Researcher: The target is a bacterial UBC core domain-containing protein: MTPVIEKAIADIRSSFPECQVDAEPDGSSGAHVMVREMPLGPPYAQQTIWVGFQITFQYPYADVYPHFTCADLKRADGRALGEGLAPASHRGRPAMQISRRSNKLNPATDTAALKLLKVMQWLRTHP

The starting minibinder is: SEDEEYLEFLRRKVERAKALKAAGDDDGARSGVAEVLEFFHRNADFAREFLARASESKRRLFRRYIDELATVLPF

Predicted structure:
């Protein structure tokens, strides 16, 4: 992992202190990150989820995108999930892909922790 | 207490970021969020200690403030 990616992972740990964060090298100077015990709750059925993503070696000049979560992500009321959520595979396992590309990426300020924060806010407010 | 001062610091940052967003200053609001995340990085031991000592209600309030900060960020 590059030094800037190591800082990005540390930022995620400190910004989501209730979560368990695991990271491992991706084989190309980037990282695979798994964030466990991420709070979710209503309108979703799950109280917590995992969130997985890759930070590529071009970071912070490449967007952290996409994110993945539990394959069984579902609304508590049984309605279909909205746009931006689709079944996929993540690291060889079934997952739900969260497709939220940054429109105004700023390499100086847009960290992986800030991106995860934006993605989670979108997920909680866009069932 | 230290927990209450920490939460009040976050509350003030949330209010400032929302005011900047409401005034149309998207860059200022984004910088305010980035400042909070950099504060967490520089003070990671304190953040870990807060988790260890904070009541469930204080942890929920912390999460609420962080979620509110996120509302000002453009994609």
């Amino acid at each position: 992992m590059t030094p800037v990616i190591e800082k990005a992972i540390a930022d995620i740990r400190s910004s989501f202190p209730e979560c368990q964060v695991d990271a491992e090298p991706d084989g190309s100077s980037g990282a695979h990150v798994m964030v466990r015990e991420m709070p979710l709750g209503p309108p979703y059925a799950q109280q917590t989820i995992w969130v997985g993503f890759q930070i590529t070696f071009q970071y912070p000049y490449a967007d952290v995108y996409p994110h993945f979560t539990c394959a069984d992500l579902k609304r508590a009321d049984g309605r279909a999930l909205g746009e931006g959520l689709a079944p996929a595979s993540h690291r060889g396992r079934p997952a739900m892909q969260i497709s939220r590309r940054s429109n105004k990426l700023n390499p100086a300020t847009d960290t992986a922790a800030l991106k995860l924060l934006k993605v989670m806010q979108w997920l909680r407010t866009h069932p | 207490s230290e927990d209450e001062e920490y939460l009040e610091f976050l509350r003030r940052k949330v209010e400032r970021a929302k005011a900047l967003k409401a005034a149309g200053d998207d860059d200022g609001a984004r910088s305010g969020v980035a400042e909070v995340l950099e504060f967490f990085h520089r003070n990671a031991d304190f953040a870990r200690e807060f988790l260890a000592r904070a009541s469930e209600s204080k942890r929920r309030l912390f999460r609420r403030y962080i979620d509110e900060l996120a509302t000002v960020l453009p994609f």

Modeller: All structures and binding effects here are computed, not measured.

Researcher: Binder Arg63 forms a salt bridge with target Glu18 and lies near the like charge of target Arg124. Is R63Y, in helix 3, harmful or helpful?

Modeller: Helpful, by prediction, and the mutant becomes the current lead. Tyr63 hydrogen-bonds to Glu18 and rests against it, while binder Arg59 pairs with Glu18 and binder Arg48 meets target Pro17. In this background, tyrosine may ease charge crowding while keeping Glu18 engaged.

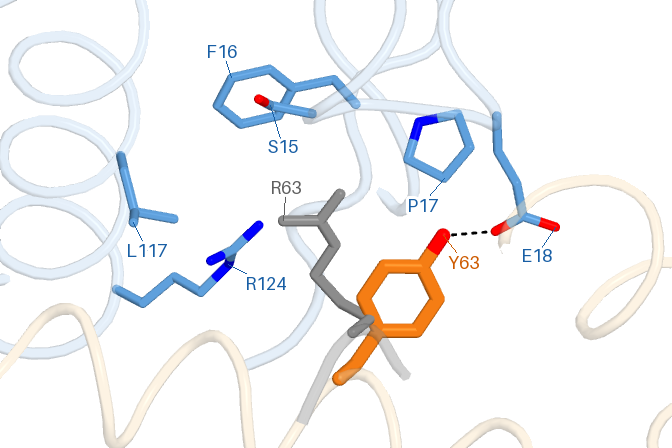
R63Y, with the old side chain gray, the new one orange, and target residues including Glu18 and Arg124 blue. Dashes in these pictures mark polar contacts in a single prediction; the discussion ignores those that don't recur across predictions.

Researcher: In helix 2, binder Arg48 touches target Pro17 and hydrogen-bonds to the target backbone at Arg13 and Pro17. How should R48L rank against the current lead?

Modeller: Far below it in predicted binding. Leucine still touches Pro17, but its side chain cannot donate hydrogen bonds, which probably costs the helix an anchor.

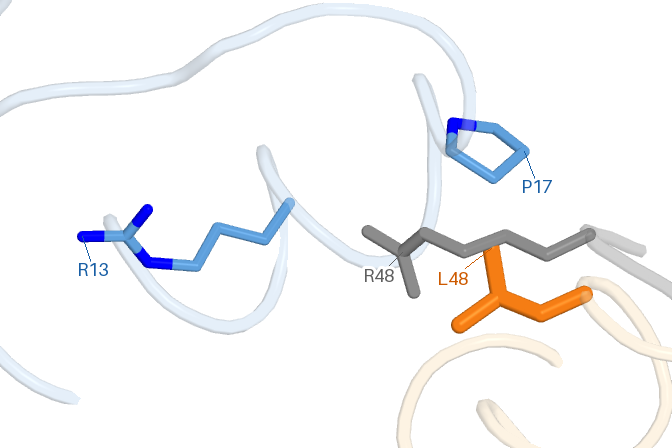
R48L beside target Arg13 and Pro17.

Researcher: Binder Lys58, in helix 3, has no lasting contact with the target. Does K58G improve recognition?

Modeller: No, predicted recognition is about the same, so lysine stays. Glycine makes no lasting contact either, suggesting that this side chain contributes little.

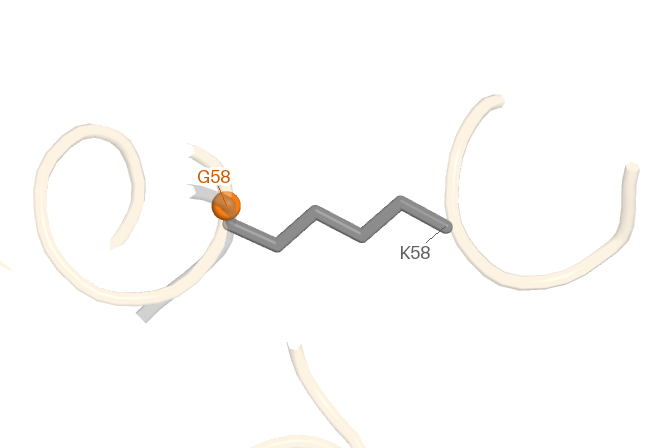
K58G, with no target residue close enough to show.

Researcher: In the same helix, binder Arg59 pairs with target Glu18, and binder Thr71 touches target Gln121. Is binding up, down or flat after R59V/T71N?

Modeller: Sharply down in the prediction, so both are dropped. The mutant cannot be placed reliably on the target. Losing the salt bridge may matter, but the two mutations' effects cannot be separated.

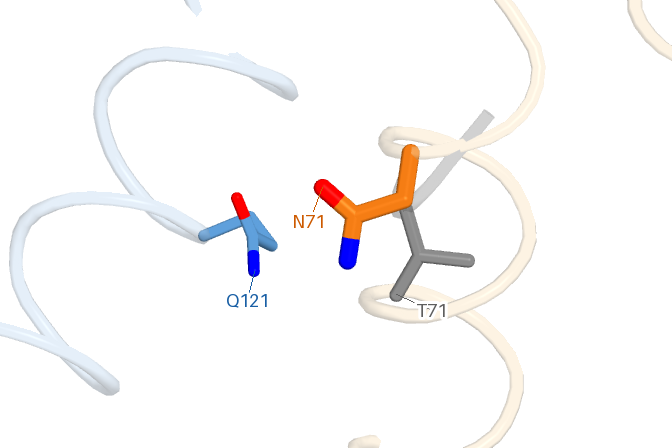
T71N beside target Gln121.

Researcher: Binder Leu37, in helix 2, sits against target Ala113 and Leu114. Is L37Q an improvement or a regression?

Modeller: A large predicted regression, with no trustworthy bound arrangement to inspect. A polar amide probably suits this nonpolar patch poorly, and leucine stays.

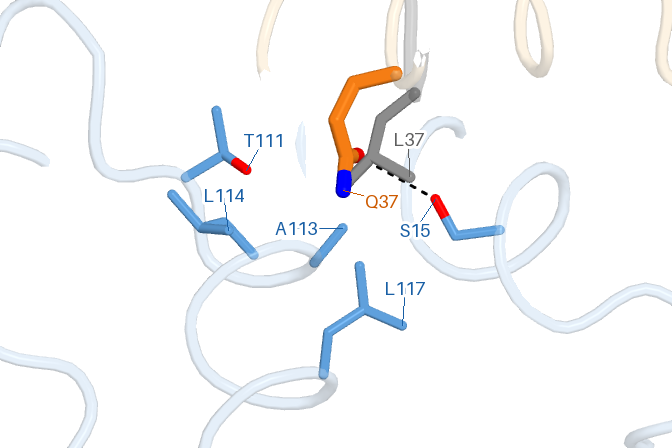
L37Q among target residues including Ala113, Leu114 and Leu117.

Researcher: Binder Ile66, in helix 3, only grazes target Leu117. Would I66R be preferred over the current lead?

Modeller: Yes, it is predicted to bind far better and takes over as the current lead. Arg66 hydrogen-bonds to the backbone of target Ser15, lies against target Phe16 and Leu117, and forms a salt bridge with target Glu18. Its long stem seems to cover the nonpolar surface while delivering a charge to the polar groups beyond. Binder Ala44, Phe62 and Leu69 also gain contacts, though binder Leu37 loses its packing.

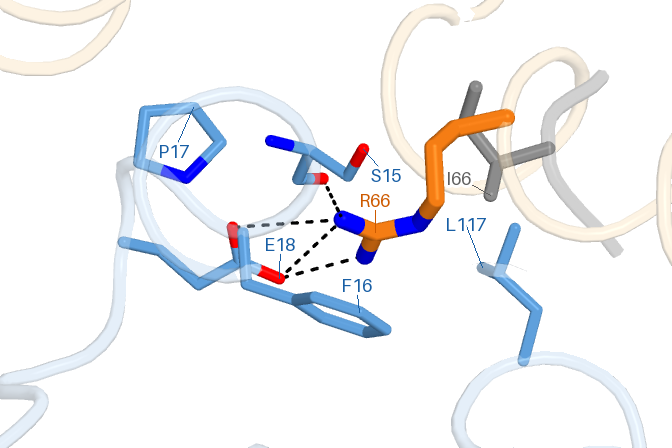
I66R with target Ser15, Phe16, Pro17, Glu18 and Leu117.

Researcher: Binder Leu73, in the C-terminal loop, lightly brushes target Leu114 and Lys118. Is L73R harmful or helpful?

Modeller: Harmful, the prediction suggests, so it is set aside. Yet Arg73 makes plausible contacts with the target: a salt bridge to Asp110, a hydrogen bond to the Lys104 backbone, packing against Leu114, and a hydrogen bond from its own backbone to Lys118. These do not explain the decline.

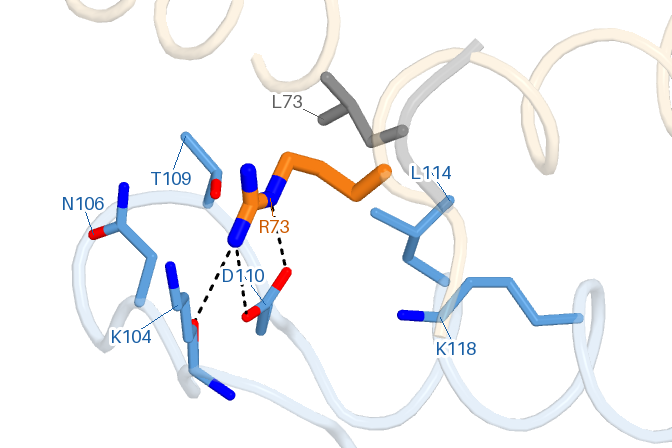
L73R near target Lys104, Asp110, Leu114 and Lys118.

Researcher: Binder Phe40, in helix 2, covers target Ser14 and Ser15, while binder Arg66 engages target Ser15, Phe16, Glu18 and Leu117. Where does F40V/R66V rank against the current lead?

Modeller: Far below it in predicted binding, and without a dependable model of the complex. Valine has neither the ring's breadth nor arginine's reach and charge, so either mutation, or both, could be responsible.

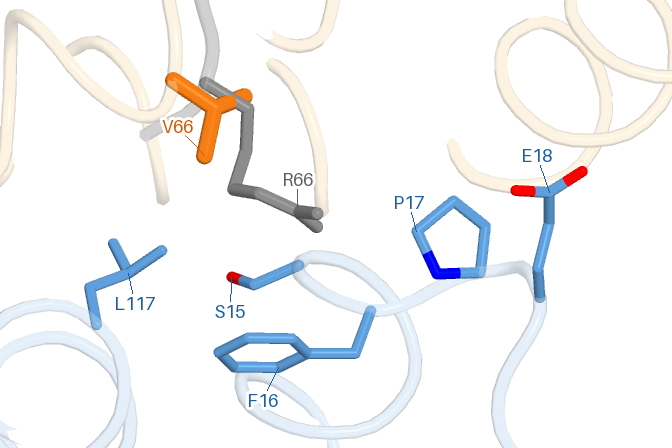
R66V with target Ser15, Phe16, Pro17, Glu18 and Leu117.

Researcher: Binder Leu73 still only skims target Leu114 and Lys118. Does L73V improve recognition?

Modeller: Yes, predicted recognition improves, and the mutation is carried forward. Val73 settles against Leu114, and binder Leu37 regains its contact there. A nonpolar side chain that branches close to the backbone may fit this spot better than leucine or arginine.

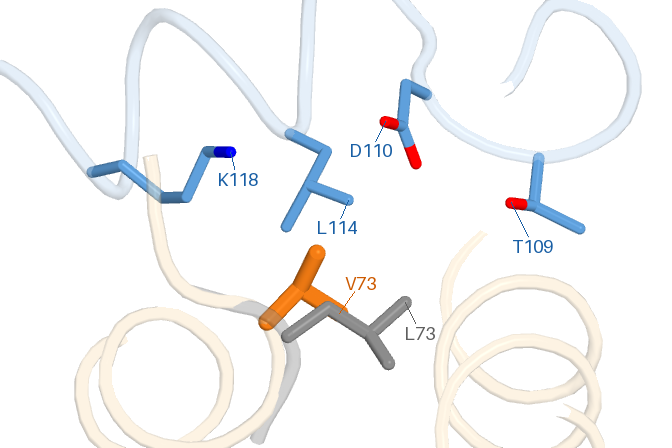
L73V near target Asp110, Leu114 and Lys118.

Researcher: Binder Tyr63 now simply rests against target Glu18. Up, down or flat: binding after the reversion Y63R?

Modeller: Essentially flat, as computed, so tyrosine stays. Arg63 also rests against Glu18, and binder Arg30 gains a hydrogen bond to target Thr109. With binder Arg66 now pairing with Glu18, position 63 may matter less.

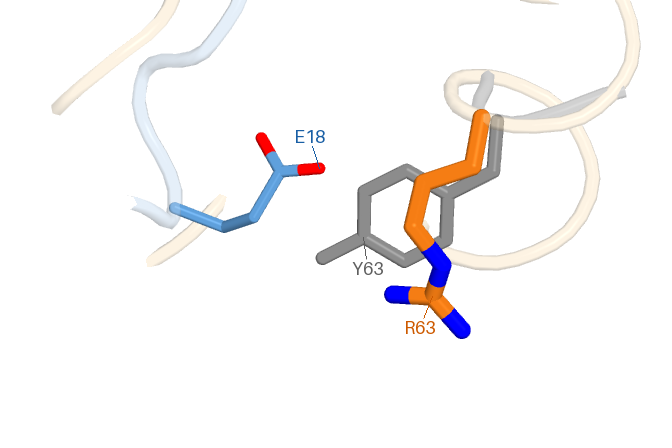
Y63R beside target Glu18.

Researcher: Binder Phe9, in helix 1, and Phe50, in helix 2, have no persistent target contacts. Is F9E/F50M an improvement or a regression?

Modeller: A predicted improvement, and both mutations join the current lead. Neither new residue holds a target contact. Elsewhere, binder Arg30, Tyr63 and Asp67 gain contacts with target Thr109, Pro39 and Gln121, respectively, while binder Leu37 leaves target Leu114 and binder Glu38 and His41 leave target Lys7. The contacts give no clear explanation; either mutation might alter how the binder's helices sit together.

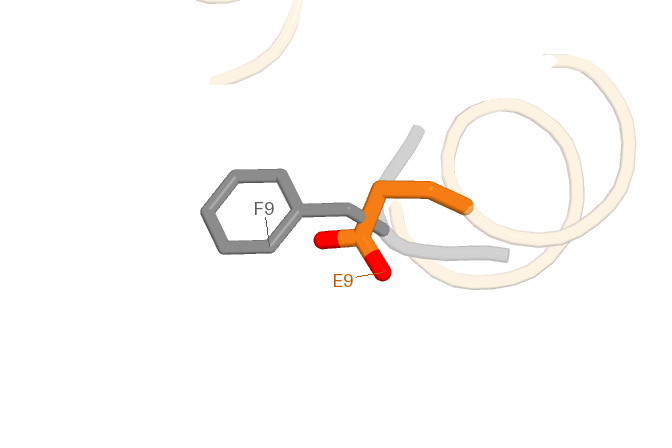
F9E, with no target residue near enough to draw.

Researcher: Binder Tyr63 now touches both Glu18 and Pro39 of the target. Would Y63R be preferred in this background?

Modeller: No, neither version is predicted to bind better, and tyrosine remains. Arg63 keeps the Pro39 contact. The binder gains packing at target Pro17 and Leu117 but loses some at target Gln121, changes that may offset one another.

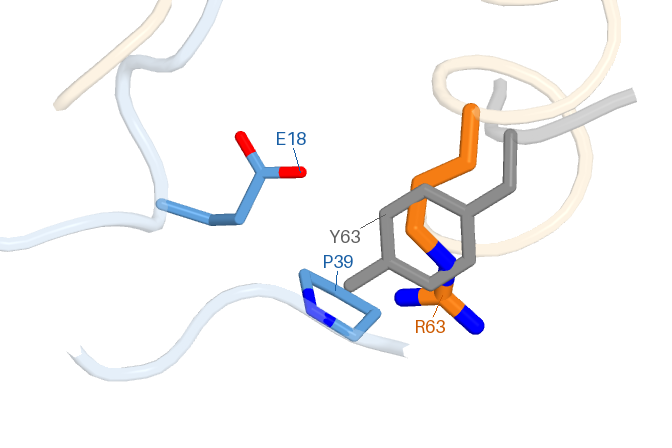
Y63R with target Glu18 and Pro39.

Researcher: Binder Phe62, in helix 3, leans on target Pro17. Is F62L harmful or helpful?

Modeller: Neither, by prediction, so the current lead stands. Leu62 has no stable target contact, but binder Leu51 now meets target Pro17 and Glu18, perhaps compensating for the missing ring.

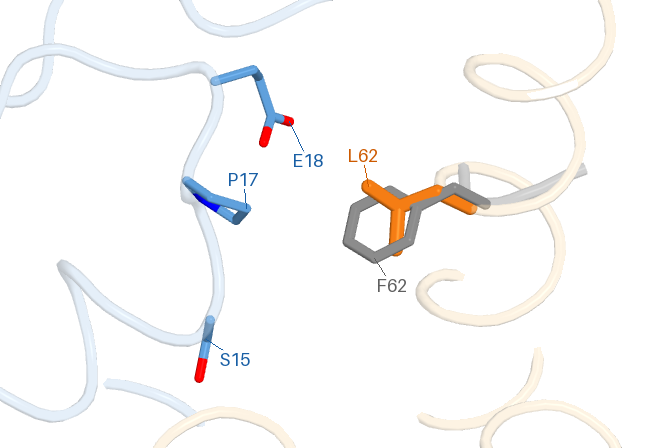
F62L near target Ser15, Pro17 and Glu18.

Researcher: Binder Tyr63 touches target Glu18 and Pro39. One helical turn along, binder Asp67 touches target Gln121 and forms a salt bridge with target Arg124. How should Y63R/D67R rank?

Modeller: About level with the current lead in predicted binding, and neither mutation is kept. Arg63 pairs with Glu18 and touches Pro39, while Arg67 lies against Arg124 despite their like charges. One salt bridge may replace the other, or neither may matter much.

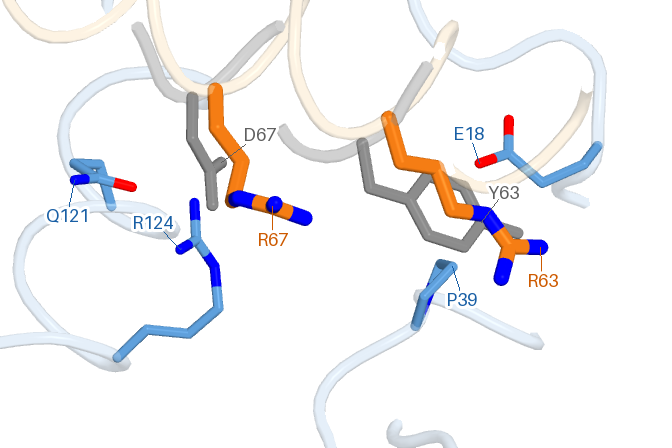
Y63R/D67R with target Glu18, Pro39, Gln121 and Arg124.

Researcher: The binder's terminal Phe75 nestles among target Arg100, Lys115, Lys118, Val119 and Trp122. Does F75V improve recognition?

Modeller: No, predicted recognition worsens, and phenylalanine stays. Val75 makes only glancing contact with target Asn103, Lys104 and Lys118. It is probably too small to fill a pocket lined by nonpolar groups and the stems of basic side chains.

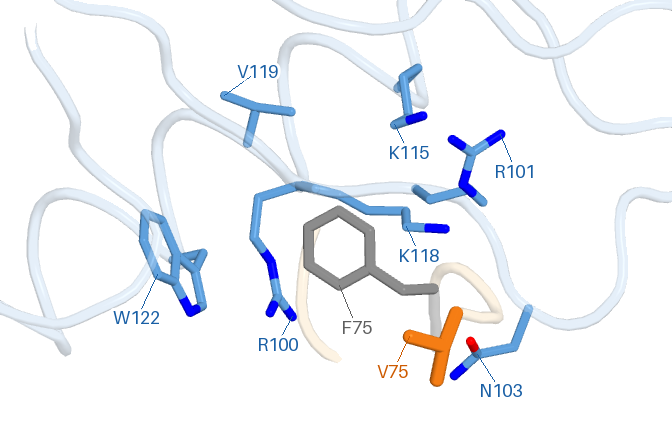
F75V among target residues including Arg100, Lys118, Val119 and Trp122.

Researcher: Binder Arg30, in helix 2, touches and hydrogen-bonds to target Thr109 and forms a salt bridge with target Asp110. Is binding up, down or flat after R30Y?

Modeller: Down, as modelled, so arginine is retained. Tyr30 still touches Thr109 but loses both polar interactions, suggesting that this target loop favors a positive partner.

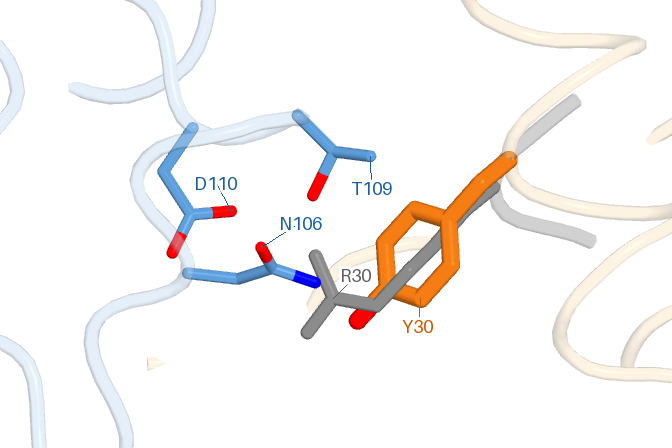
R30Y near target Asn106, Thr109 and Asp110.

Researcher: Binder Arg66 engages the target's Ser15 backbone, Phe16, Glu18 and Leu117, with target Arg124 nearby. Is R66K an improvement or a regression?

Modeller: Neither; it is predicted to perform on par, and arginine stays. Lys66 loses the Phe16 contact but preserves the hydrogen bond, the salt bridge and the Leu117 packing. A long stem with a positive tip appears to be what counts.

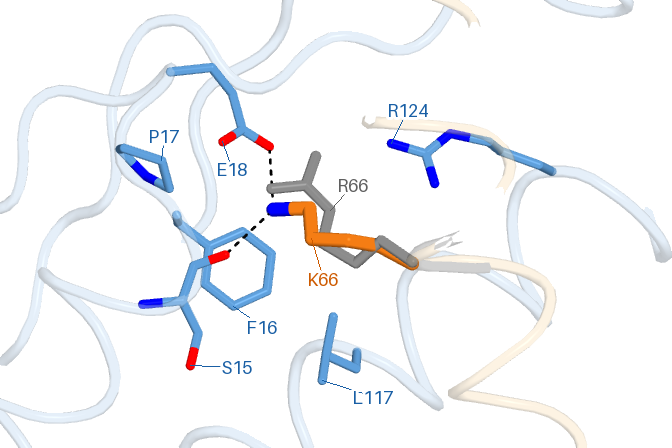
R66K with target residues including Ser15, Glu18 and Leu117.

Researcher: Binder Val73 rests against target Leu114. Would V73I be preferred over the current lead?

Modeller: No, their predicted binding is about equal, so valine remains. Ile73 touches Leu114 too. Both branch at the beta carbon, which may be the shape this position favors.

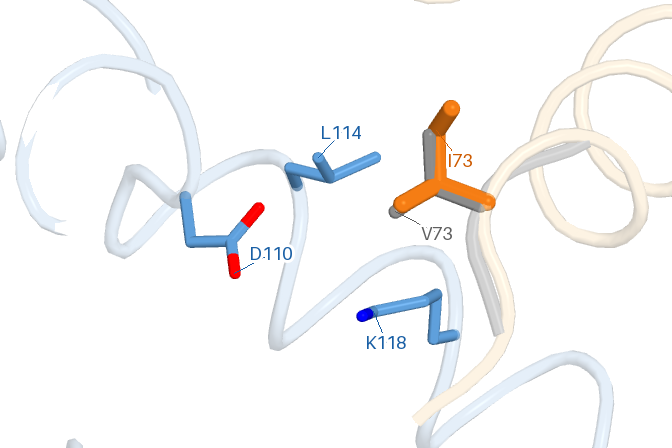
V73I near target Asp110, Leu114 and Lys118.

Researcher: Which design ranks best overall?

Modeller: The one carrying F9E/F50M/R63Y/I66R/L73V, with a confidently modelled interface and far better predicted binding than the start: SEDEEYLEELRRKVERAKALKAAGDDDGARSGVAEVLEFFHRNADFAREMLARASESKRRLFYRYRDELATVVPF

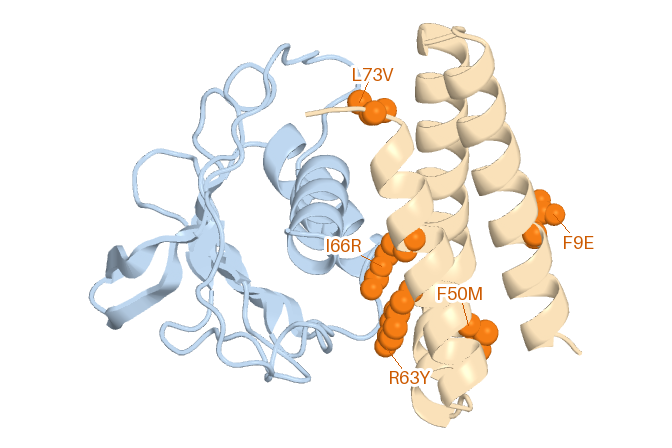
The final complex, with the target pale blue, the binder pale orange, and side chains that differ from the start as orange spheres.

Researcher: What does this target want from a binder?

Modeller: The predictions favor a long, positive side chain at binder position 66, arginine or lysine, to reach target Ser15 and Glu18 while touching Leu117. They also favor binder Arg30 opposite target Asp110, a large ring at binder position 75 beside target Trp122, and valine or isoleucine at binder position 73 against target Leu114. Binder Glu9 and Met50 help as a pair, for unclear reasons. Binder positions 58 and 62 tolerate the mutations tried, as does 63 in the later backgrounds.

On the binder, the predictions argue against glutamine in place of nonpolar Leu37, leucine in place of hydrogen-bonding Arg48, tyrosine at 30, valine at 75, and the pairs R59V/T71N and F40V/R66V. They also disfavor arginine at 73, despite the extra contacts it makes.